The target was a ParE-like toxin domain protein from a bacterial type II toxin-antitoxin system.

Target sequence: MIVKQSGIFSRRVKKLHPAEKQALDDVVKVIIEDPAIGELKVGDLTGVQVYKYKHKAQQNLLAYRFVEEELILTLLALGSHENFYRDLKKQ

Starting nanobody (VHH), numbered sequentially along the chain: EVQLVESGGGLVQPGGSLTLSCAASGSIISGNTLAWYRQAPGKKRELVAGIWPHGRTKYADSVKGRFTISRDNAKNSVYLQMNSLRAEDTAVYYCAVHDVSSSTLTHWGQGTLVTVSS

Co-folded model of the target and the binder:
């Protein structure tokens, strides 16, 4: 499987504390095992999936795209509030 | 640093068989999803087969029923059994593994050439 990161996702990951990074890594492993798990979006975000997870009572949103025919997973955005969807739509 | 080494490529006649191997340094193979990709001259890279840690597999339609992906965690290796080879299977074959815990998300091998020619 090929795993890629958007520029937005990469910049957000660089700001994570080690415990947050570990939680993210565990979530990415879950997604890789079952890419269908995230909620499939429609409209402007067609083809994008969003997975929600909690870390120390904070809800996080992870946006990704999976191309099954090529086994390509692209990590698009990570966030916890409304700016997440605005950032995602700029891609 | 993770290194992947493909081997087992060569010249084979149509209808023949080859087994490709991908050996990894360290324990990167166990617990990770692995895939074989191929690229023919002048063509884009395409998926051949993938295998998940728990044994789920995926094949490109063009190789279904002819190719089999397998893993050996004790040898830290992944295999591609290629049967009923055709001229259109001629390509450089690459293995790829994902490593979430590193800054490099995907590790690639150097590739091994398979030539199917009469």
């Amino acid at each position: 499987m090929i795993v890629k990161q958007s520029g937005i996702f990469s910049r957000r990951v660089k700001k994570l504390h080690p415990a947050e990074k570990q939680a993210l890594d565990d979530v990415v492993k879950v997604i890789i095992e079952d890419p269908a798990i995230g909620e499939l979006k429609v409209g402007d975000l067609t083809g994008v999936q969003v997975y929600k997870y909690k870390h120390k009572a904070q809800q996080n949103l992870l946006a990704y795209r999976f191309v099954e025919e090529e086994l390509i997973l692209t990590l698009l955005a990570l966030g916890s509030h409304e700016n997440f969807y605005r950032d995602l739509k700029k891609q | 640093e993770v290194q992947l080494v493909e081997s087992g490529g060569g010249l084979v006649q149509p209808g023949g068989s080859l087994t490709l191997s991908c050996a990894a340094s360290g324990s990167i193979i166990s617990g990770n999803t692995l895939a074989w990709y191929r690229q023919a001259p002048g063509k884009k890279r395409e998926l051949v087969a993938g295998i998940w840690p728990h044994g789920r597999t995926k094949y490109a339609d063009s190789v279904k029923g002819r190719f089999t992906i397998s893993r050996d965690n004790a040898k830290n290796s992944v295999y591609l059994q290629m049967n009923s080879l055709r001229a259109e299977d001629t390509a450089v074959y690459y293995c790829a593994v994902h490593d979430v815990s590193s800054s490099t998300l995907t590790h690639w091998g150097q590739g091994t050439l398979v030539t199917v020619s009469s």

Every structure and outcome below was computed, and none was confirmed by experiment.

## Design 1: positions 53 and 98

The starting nanobody, the first reference, received p.Pro53Ser in CDR2 and p.His98Leu in CDR3. Pro53 had grazed target Glu33, while His98 had rested against target Val3 and Ile32. Predicted binding was essentially unchanged, and neither swap was kept. Ser53 hydrogen-bonded to Glu33, and Leu98 added target Met1 to the histidine's partners, but binder Thr33 lost contact with Met1. Gains and losses may have cancelled.

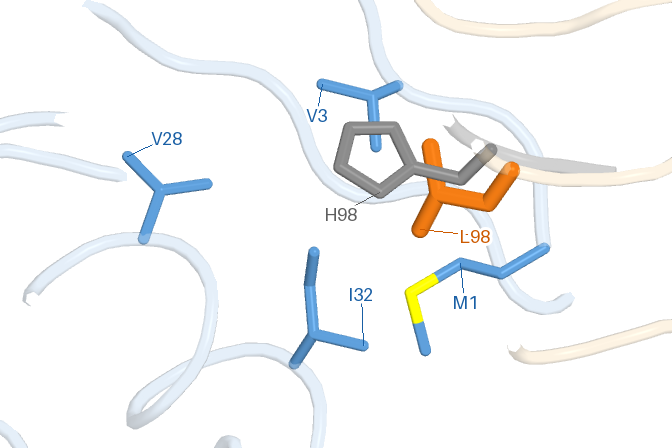
The p.His98Leu swap, with the old side chain gray, the new one orange and target Met1, Val3, Val28 and Ile32 blue. Here and below, any dashes link polar atoms that lie close in one sampled model; the text goes by what most predictions agree on, which may be fewer bonds.

## Design 2: positions 54 and 105

This design paired p.His54Ser in CDR2 with p.Leu105His in CDR3. His54 had only brushed target Glu33, and Leu105 had made no consistent contact. The result was a better predicted binder and became the reference. Ser54 formed a hydrogen bond to Glu33, whereas His105 found no regular partner. A small hydroxyl donor suits a carboxylate, which offered a plausible explanation, although the pairing did not isolate either swap.

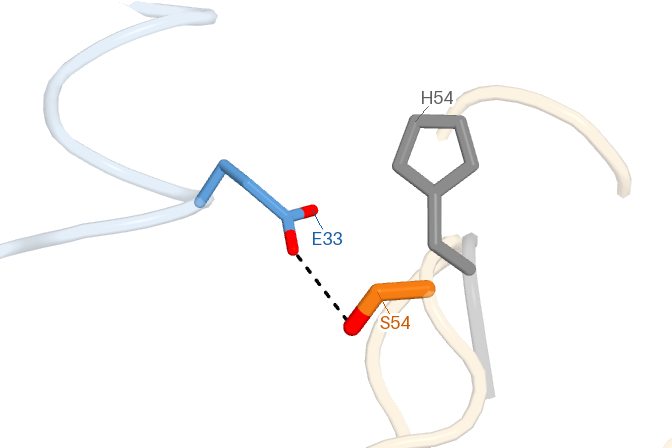
The p.His54Ser swap beside target Glu33.

## Design 3: position 98

In CDR3, p.His98Arg replaced the ring lying against target Val3 and Ile32. This made a much poorer predicted binder, and the reference stood. No reliable binding arrangement emerged. A long, positively charged side chain was probably hard to accommodate on a nonpolar patch, where little would compensate for its loss of water.

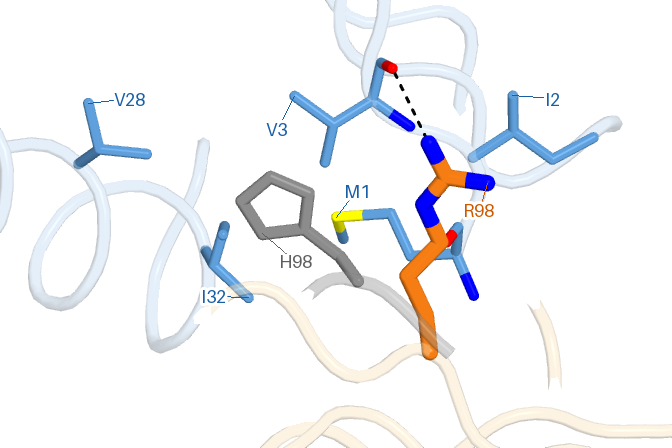
The p.His98Arg swap with target Met1, Ile2, Val3, Val28 and Ile32.

## Design 4: position 52

The swap p.Trp52His altered a CDR2 residue that had covered target Met1, Glu33 and Leu71 and hydrogen-bonded to the backbone of target Ile32. A far poorer predicted binder resulted and was set aside. The nanobody could not be placed with confidence. Histidine can also donate a hydrogen bond, but its smaller ring likely could not match the indole's reach and surface.

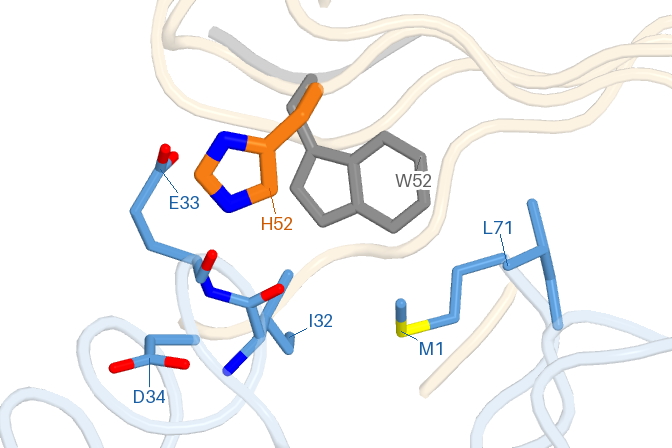
The p.Trp52His swap, overlaid on the reference pose, with target Met1, Ile32, Glu33, Asp34 and Leu71.

## Design 5: positions 33 and 53

Here p.Thr33Arg in CDR1 accompanied p.Pro53Asn in CDR2. Binder Thr33 had leaned on target Met1, and Pro53 had just reached target Glu33. The design was a much poorer predicted binder, so both swaps were dropped. Its position on the target was uncertain. Arginine may have crowded Met1, or asparagine may have altered the loop, but the effects could not be separated.

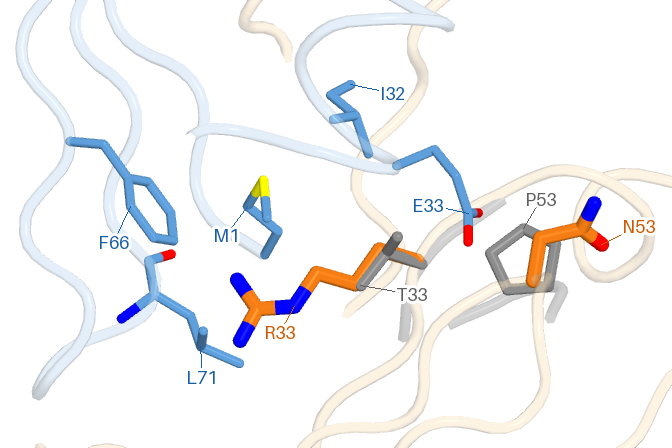
The p.Thr33Arg and p.Pro53Asn swaps, overlaid on the reference pose, with target Met1, Ile32, Glu33, Phe66 and Leu71.

## Design 6: positions 53 and 106

The CDR2 swap p.Pro53Ser came with p.Thr106Ile in CDR3. Pro53 had skimmed target Glu33, and Thr106 had hydrogen-bonded to the backbone of target Val3. Together they gave a far poorer predicted binder, which was not kept. No dependable complex was modelled. Losing the threonine hydroxyl beside a target strand was a possible cause, though a contribution from Ser53 could not be excluded.

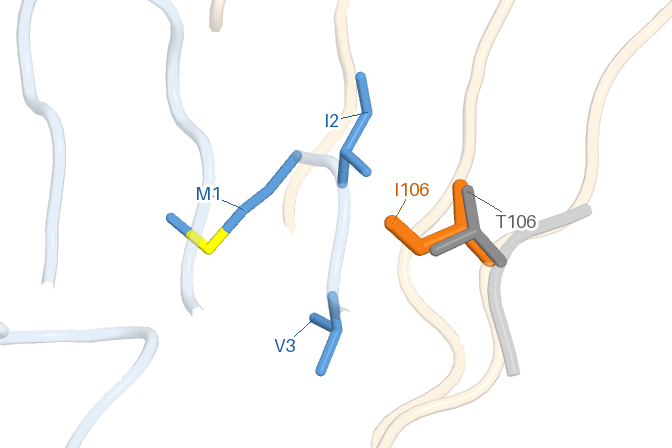
The p.Thr106Ile swap, overlaid on the reference pose, with target Met1, Ile2 and Val3.

## Design 7: position 98

With p.His98Val, the CDR3 histidine touching target Val3 and Ile32 became a short, branched residue. This was a better predicted binder and took over as the reference. Val98 sat against target Met1 and Val3. Nearby, binder Thr104 and Thr106 gained packing against target Val3 and Ile2, respectively, while binder Thr33 left Met1 and Thr104 lost a hydrogen bond to target Gln5. A compact nonpolar side chain may have let CDR3 settle more snugly along the target strand.

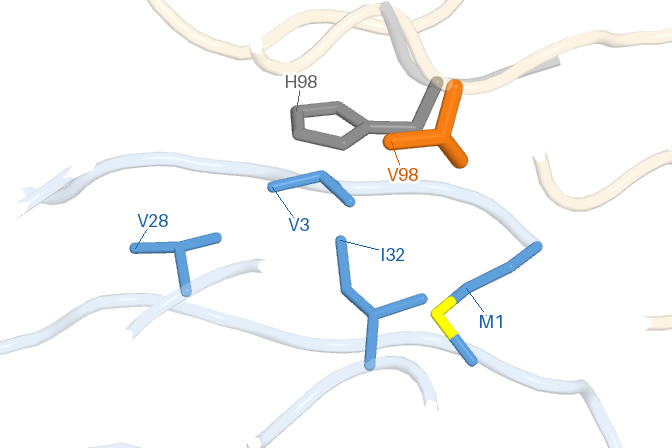
The p.His98Val swap with target Met1, Val3, Val28 and Ile32.

## Design 8: position 54

The swap p.Ser54Arg replaced the CDR2 serine that had hydrogen-bonded to target Glu33. It was neither a better nor a poorer predicted binder, and serine stayed. Arg54 made only glancing contact with Glu33. General attraction between opposite charges may have offset the lost bond, but no salt bridge appeared.

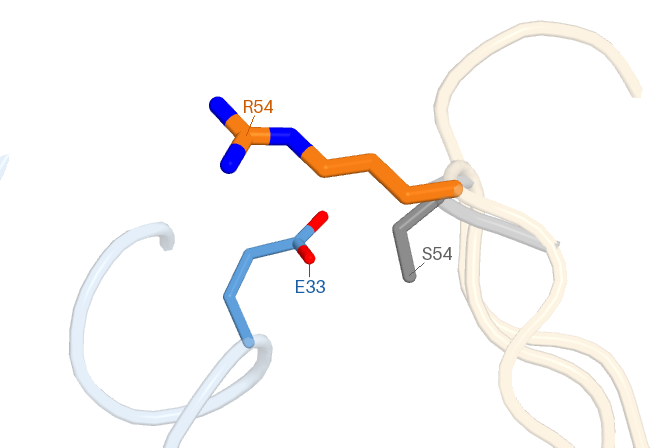
The p.Ser54Arg swap beside target Glu33.

## Design 9: position 52

In CDR2, p.Trp52Thr exchanged the tryptophan that had spanned target Met1, Ile32, Glu33 and Leu71 and hydrogen-bonded to the Ile32 backbone. The design was a much poorer predicted binder and was discarded. It had no well-defined placement. Threonine was probably too short to cover that surface or reach the backbone.

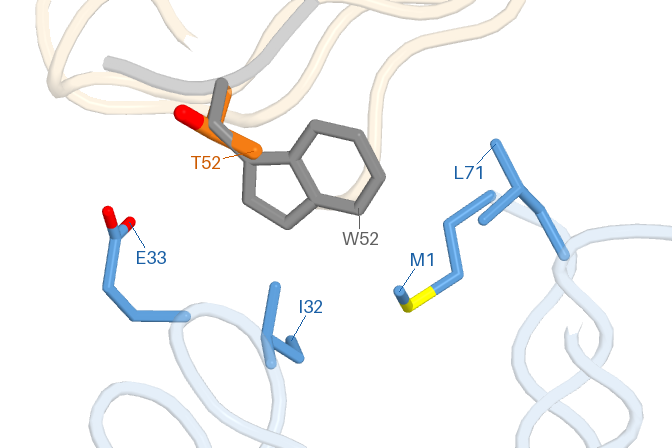
The p.Trp52Thr swap with target Met1, Ile32, Glu33 and Leu71.

## Design 10: positions 52 and 58

Two CDR2 swaps, p.Trp52Ile and p.Lys58Tyr, came together. Trp52 had hydrogen-bonded to target Ile32 and covered the surrounding patch, while Lys58 had lain along target Glu68 and Leu71. A far poorer predicted binder followed, leaving the reference unchanged. The complex was too uncertain to yield contacts. Both old residues had touched Leu71, so either swap could have disturbed packing there.

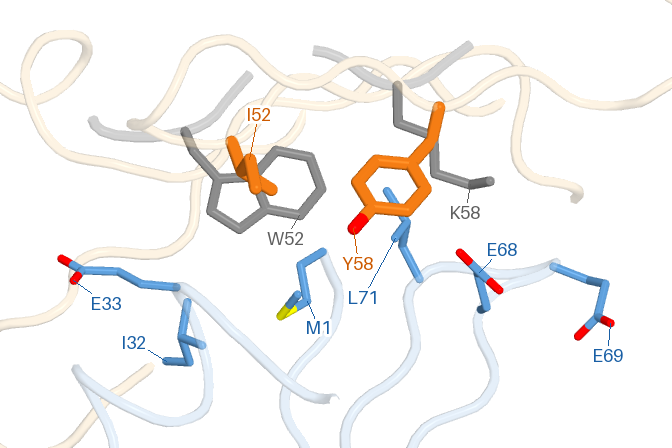
The p.Trp52Ile and p.Lys58Tyr swaps with target Met1, Ile32, Glu33, Glu68, Glu69 and Leu71.

## Design 11: position 58

Next, p.Lys58Tyr alone replaced the lysine beside target Glu68 and Leu71. This too was a much poorer predicted binder and was not retained. Even with binder Trp52 present, no convincing arrangement was found. Lysine's flexible chain and positive tip likely suited this acidic stretch better than a rigid, neutral ring.

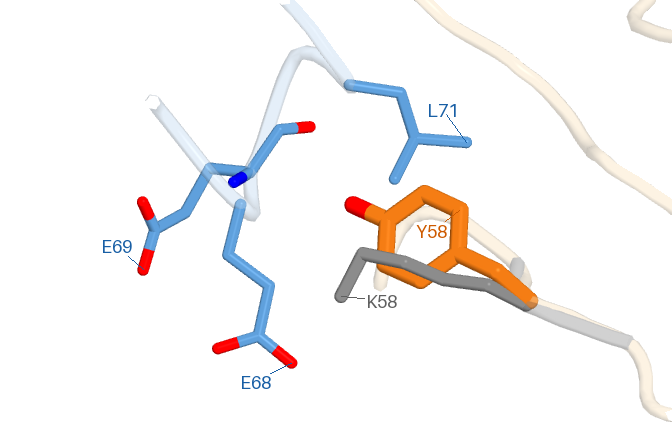
The p.Lys58Tyr swap, overlaid on the reference pose, with target Glu68, Glu69 and Leu71.

## Design 12: positions 35 and 100

This design combined p.Ala35Trp in CDR1 with p.Val100His in CDR3. Ala35 had lightly touched target Met1, and Val100 had nestled against Asp25, Val28 and Lys29 on a target helix. The pair produced a far poorer predicted binder and was dropped. How it would sit remained unresolved. Tryptophan may have lacked room, or histidine may have fitted the helix badly; neither was tested alone.

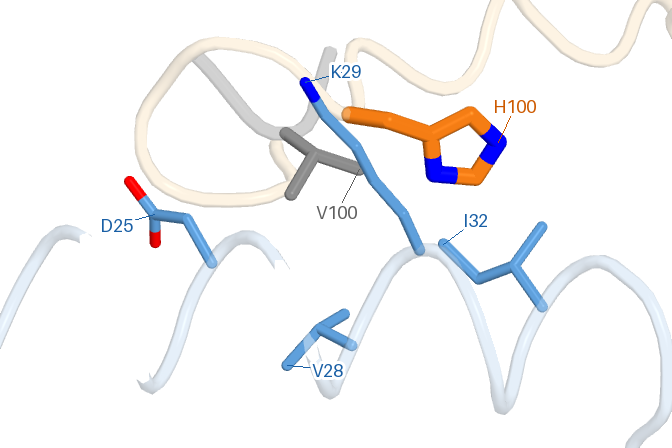
The p.Val100His swap, overlaid on the reference pose, with target Asp25, Val28, Lys29 and Ile32.

## Design 13: position 105

The swap p.His105Leu restored the starting residue at a CDR3 position where histidine had made no lasting target contact. It yielded a better predicted binder, which became the reference. Leu105 lay against target Val3 and Gln5. Binder Thr104 gave up its Val3 contact and its backbone hydrogen bond to Gln5, and binder Thr106 stopped packing against target Ile2. Leucine's nonpolar surface apparently outweighed those losses. It had lacked such contacts at the start, so its value may have depended on the intervening swaps.

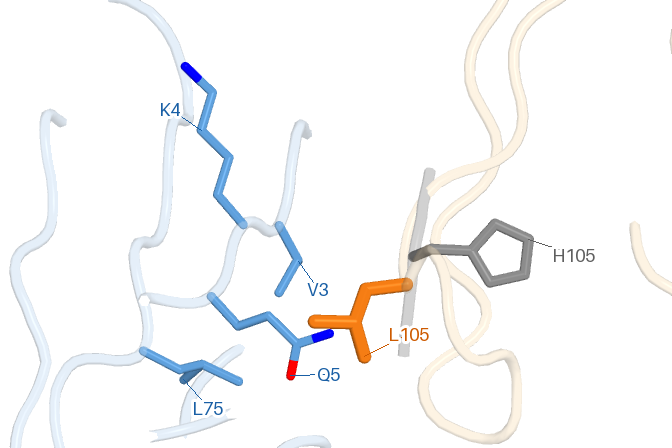
The p.His105Leu swap with target Val3, Lys4, Gln5 and Leu75.

## Design 14: position 52

With p.Trp52Arg, arginine replaced the indole that had contacted target Met1, Ile32, Glu33 and Leu71. The outcome was a much poorer predicted binder, and tryptophan stayed. Arg52 preserved the hydrogen bond to the Ile32 backbone and the contact with Glu33, but no longer packed against Met1, Ile32 or Leu71. This suggested that the hydrogen bond was insufficient without broad nonpolar coverage.

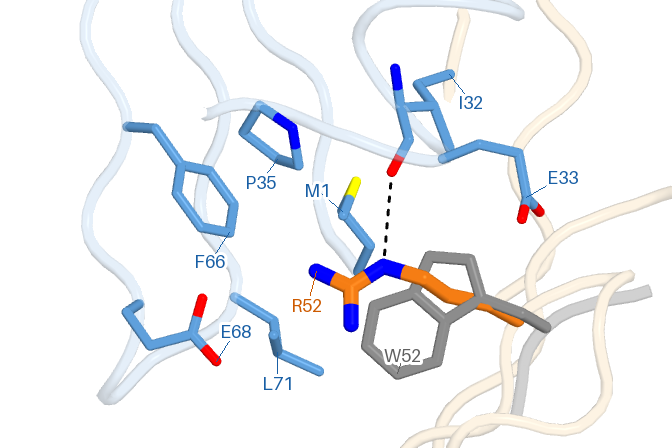
The p.Trp52Arg swap with target Met1, Ile32, Glu33, Pro35, Phe66, Glu68 and Leu71.

## Design 15: position 98

In CDR3, p.Val98Leu lengthened the side chain resting on target Met1 and Val3. It was a far poorer predicted binder and was not carried forward. Leu98 additionally reached target Ile32, yet backbone hydrogen bonds from binder Leu47 to target Glu70 and from binder Ser103 to target Gln5 disappeared. The extra bulk may have shifted the nanobody. In design 1, leucine had been compared with histidine, and alongside another swap, so the results were compatible.

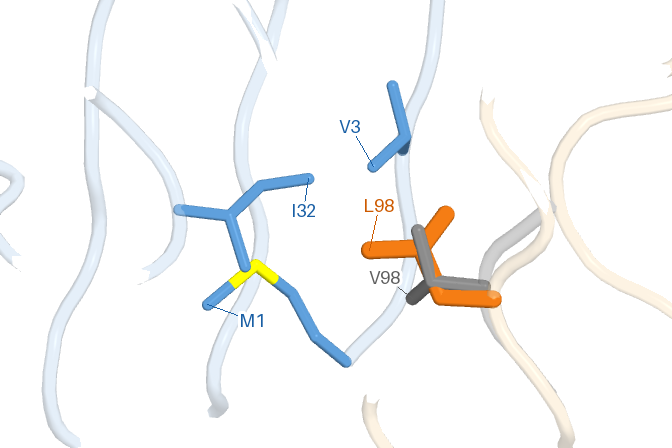
The p.Val98Leu swap with target Met1, Val3 and Ile32.

## Design 16: position 52

This time p.Trp52Ile was made alone, at the residue covering target Met1, Ile32, Glu33 and Leu71. The reference held, as the design was a much poorer predicted binder. No trustworthy placement was obtained. Isoleucine has neither a broad ring nor a side-chain hydrogen-bond donor, so hydrophobicity alone seemed inadequate.

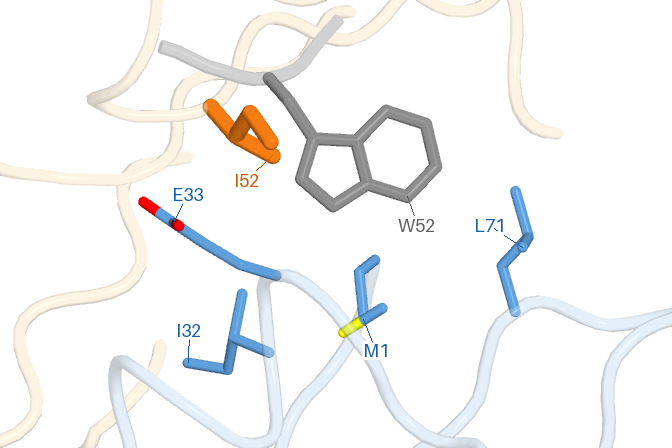
The p.Trp52Ile swap with target Met1, Ile32, Glu33 and Leu71.

## Design 17: position 58

The swap p.Lys58Phe changed the CDR2 lysine running along target Glu68, Glu69 and Leu71. A far poorer predicted binder resulted, and lysine was retained. The binding geometry was indeterminate. As with tyrosine, the likely problem was an uncharged, bulky ring beside glutamates, though charge and shape had changed together.

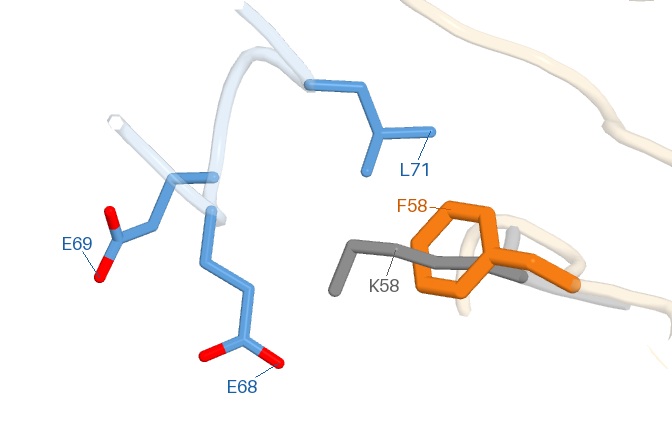
The p.Lys58Phe swap with target Glu68, Glu69 and Leu71.

## Design 18: positions 58 and 106

Here p.Lys58Gln in CDR2 was joined by p.Thr106Tyr in CDR3. Lys58 had contacted target Glu68, Glu69 and Leu71, and Thr106 had hydrogen-bonded to the target Val3 backbone. The combination was a much poorer predicted binder and was set aside. It could not be positioned reliably. Loss of the positive charge, loss of the short hydroxyl side chain, or both could have been responsible.

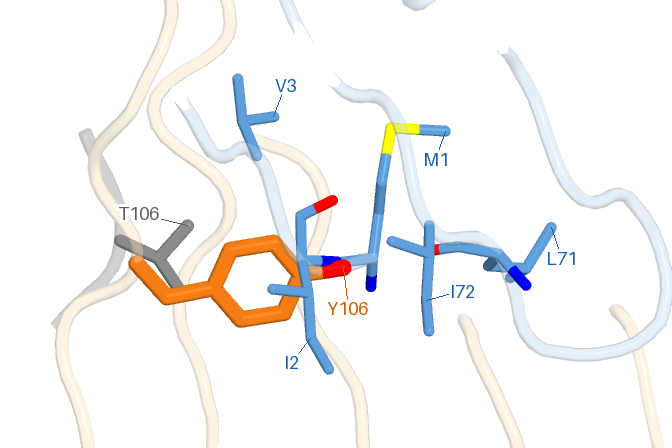
The p.Thr106Tyr swap, overlaid on the reference pose, with target Met1, Ile2, Val3, Leu71 and Ile72.

## Design 19: position 100

In CDR3, p.Val100Phe replaced a valine that had touched target Asp25, Val28 and Lys29 and hydrogen-bonded through its backbone to target Lys21. This was a poorer predicted binder, so valine remained. Phe100 kept those packing partners and added target Ile32, but the Lys21 bond was gone. The larger ring may have nudged the loop out of position.

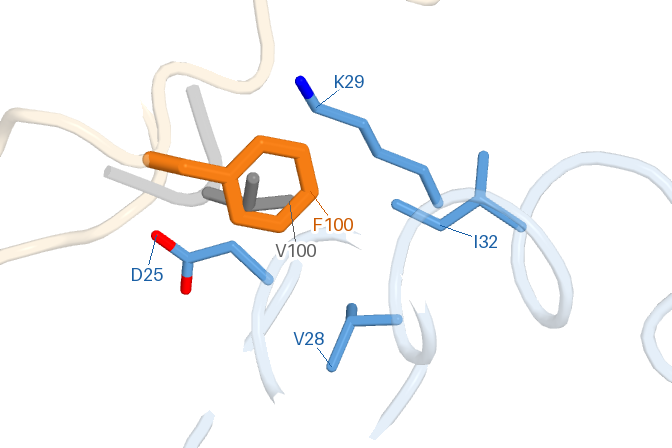
The p.Val100Phe swap with target Asp25, Val28, Lys29 and Ile32.

## What the predictions favored

Design 13 ranked highest and was a far better predicted binder than the start, with a confidently modelled interface. It carried p.His54Ser and p.His98Val, position 105 having returned to leucine.

Final sequence: EVQLVESGGGLVQPGGSLTLSCAASGSIISGNTLAWYRQAPGKKRELVAGIWPSGRTKYADSVKGRFTISRDNAKNSVYLQMNSLRAEDTAVYYCAVVDVSSSTLTHWGQGTLVTVSS

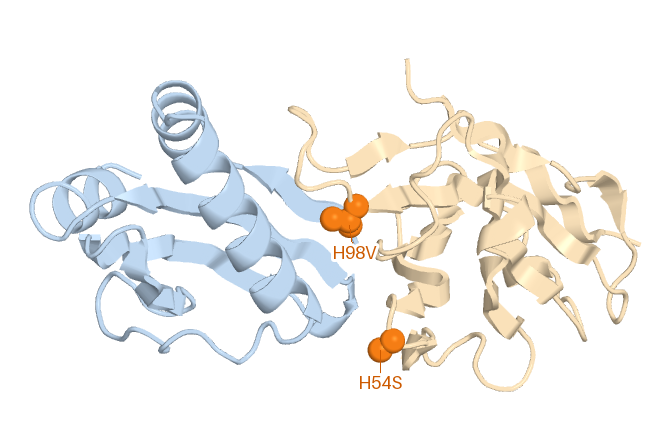
The whole final complex, with the target pale blue, the binder pale orange and the side chains from p.His54Ser and p.His98Val as orange spheres.

In CDR2, the predictions favored Trp52, which combined broad packing with a hydrogen bond to the target Ile32 backbone, and Lys58, flexible and positive beside target Glu68 and Glu69. Position 54, facing target Glu33, accepted serine or arginine about equally.

In CDR3, they favored closely sized nonpolar side chains: Val98 on target Met1 and Val3, Val100 on the helix around target Val28, and Leu105 on target Val3 and Gln5. Binder Thr106 hydrogen-bonded to the Val3 backbone, suggesting a preference for a small polar residue, although it was never swapped alone.

Other binder residues made modelled contacts but were not varied. Framework Tyr37 and Leu47 engaged target Glu70 and Leu71, and Tyr37 and Trp108 met target Ile2. Binder Arg56 and Ser103 hydrogen-bonded to target Glu33 and Gln5, respectively.

The predictions disfavored every replacement tried for Trp52, aromatic rings at 58, and the larger side chains tried in place of valine at 98 and 100. At those two valines, added bulk could reach more of the target yet still give a poorer predicted binder, with backbone hydrogen bonds lost along the way.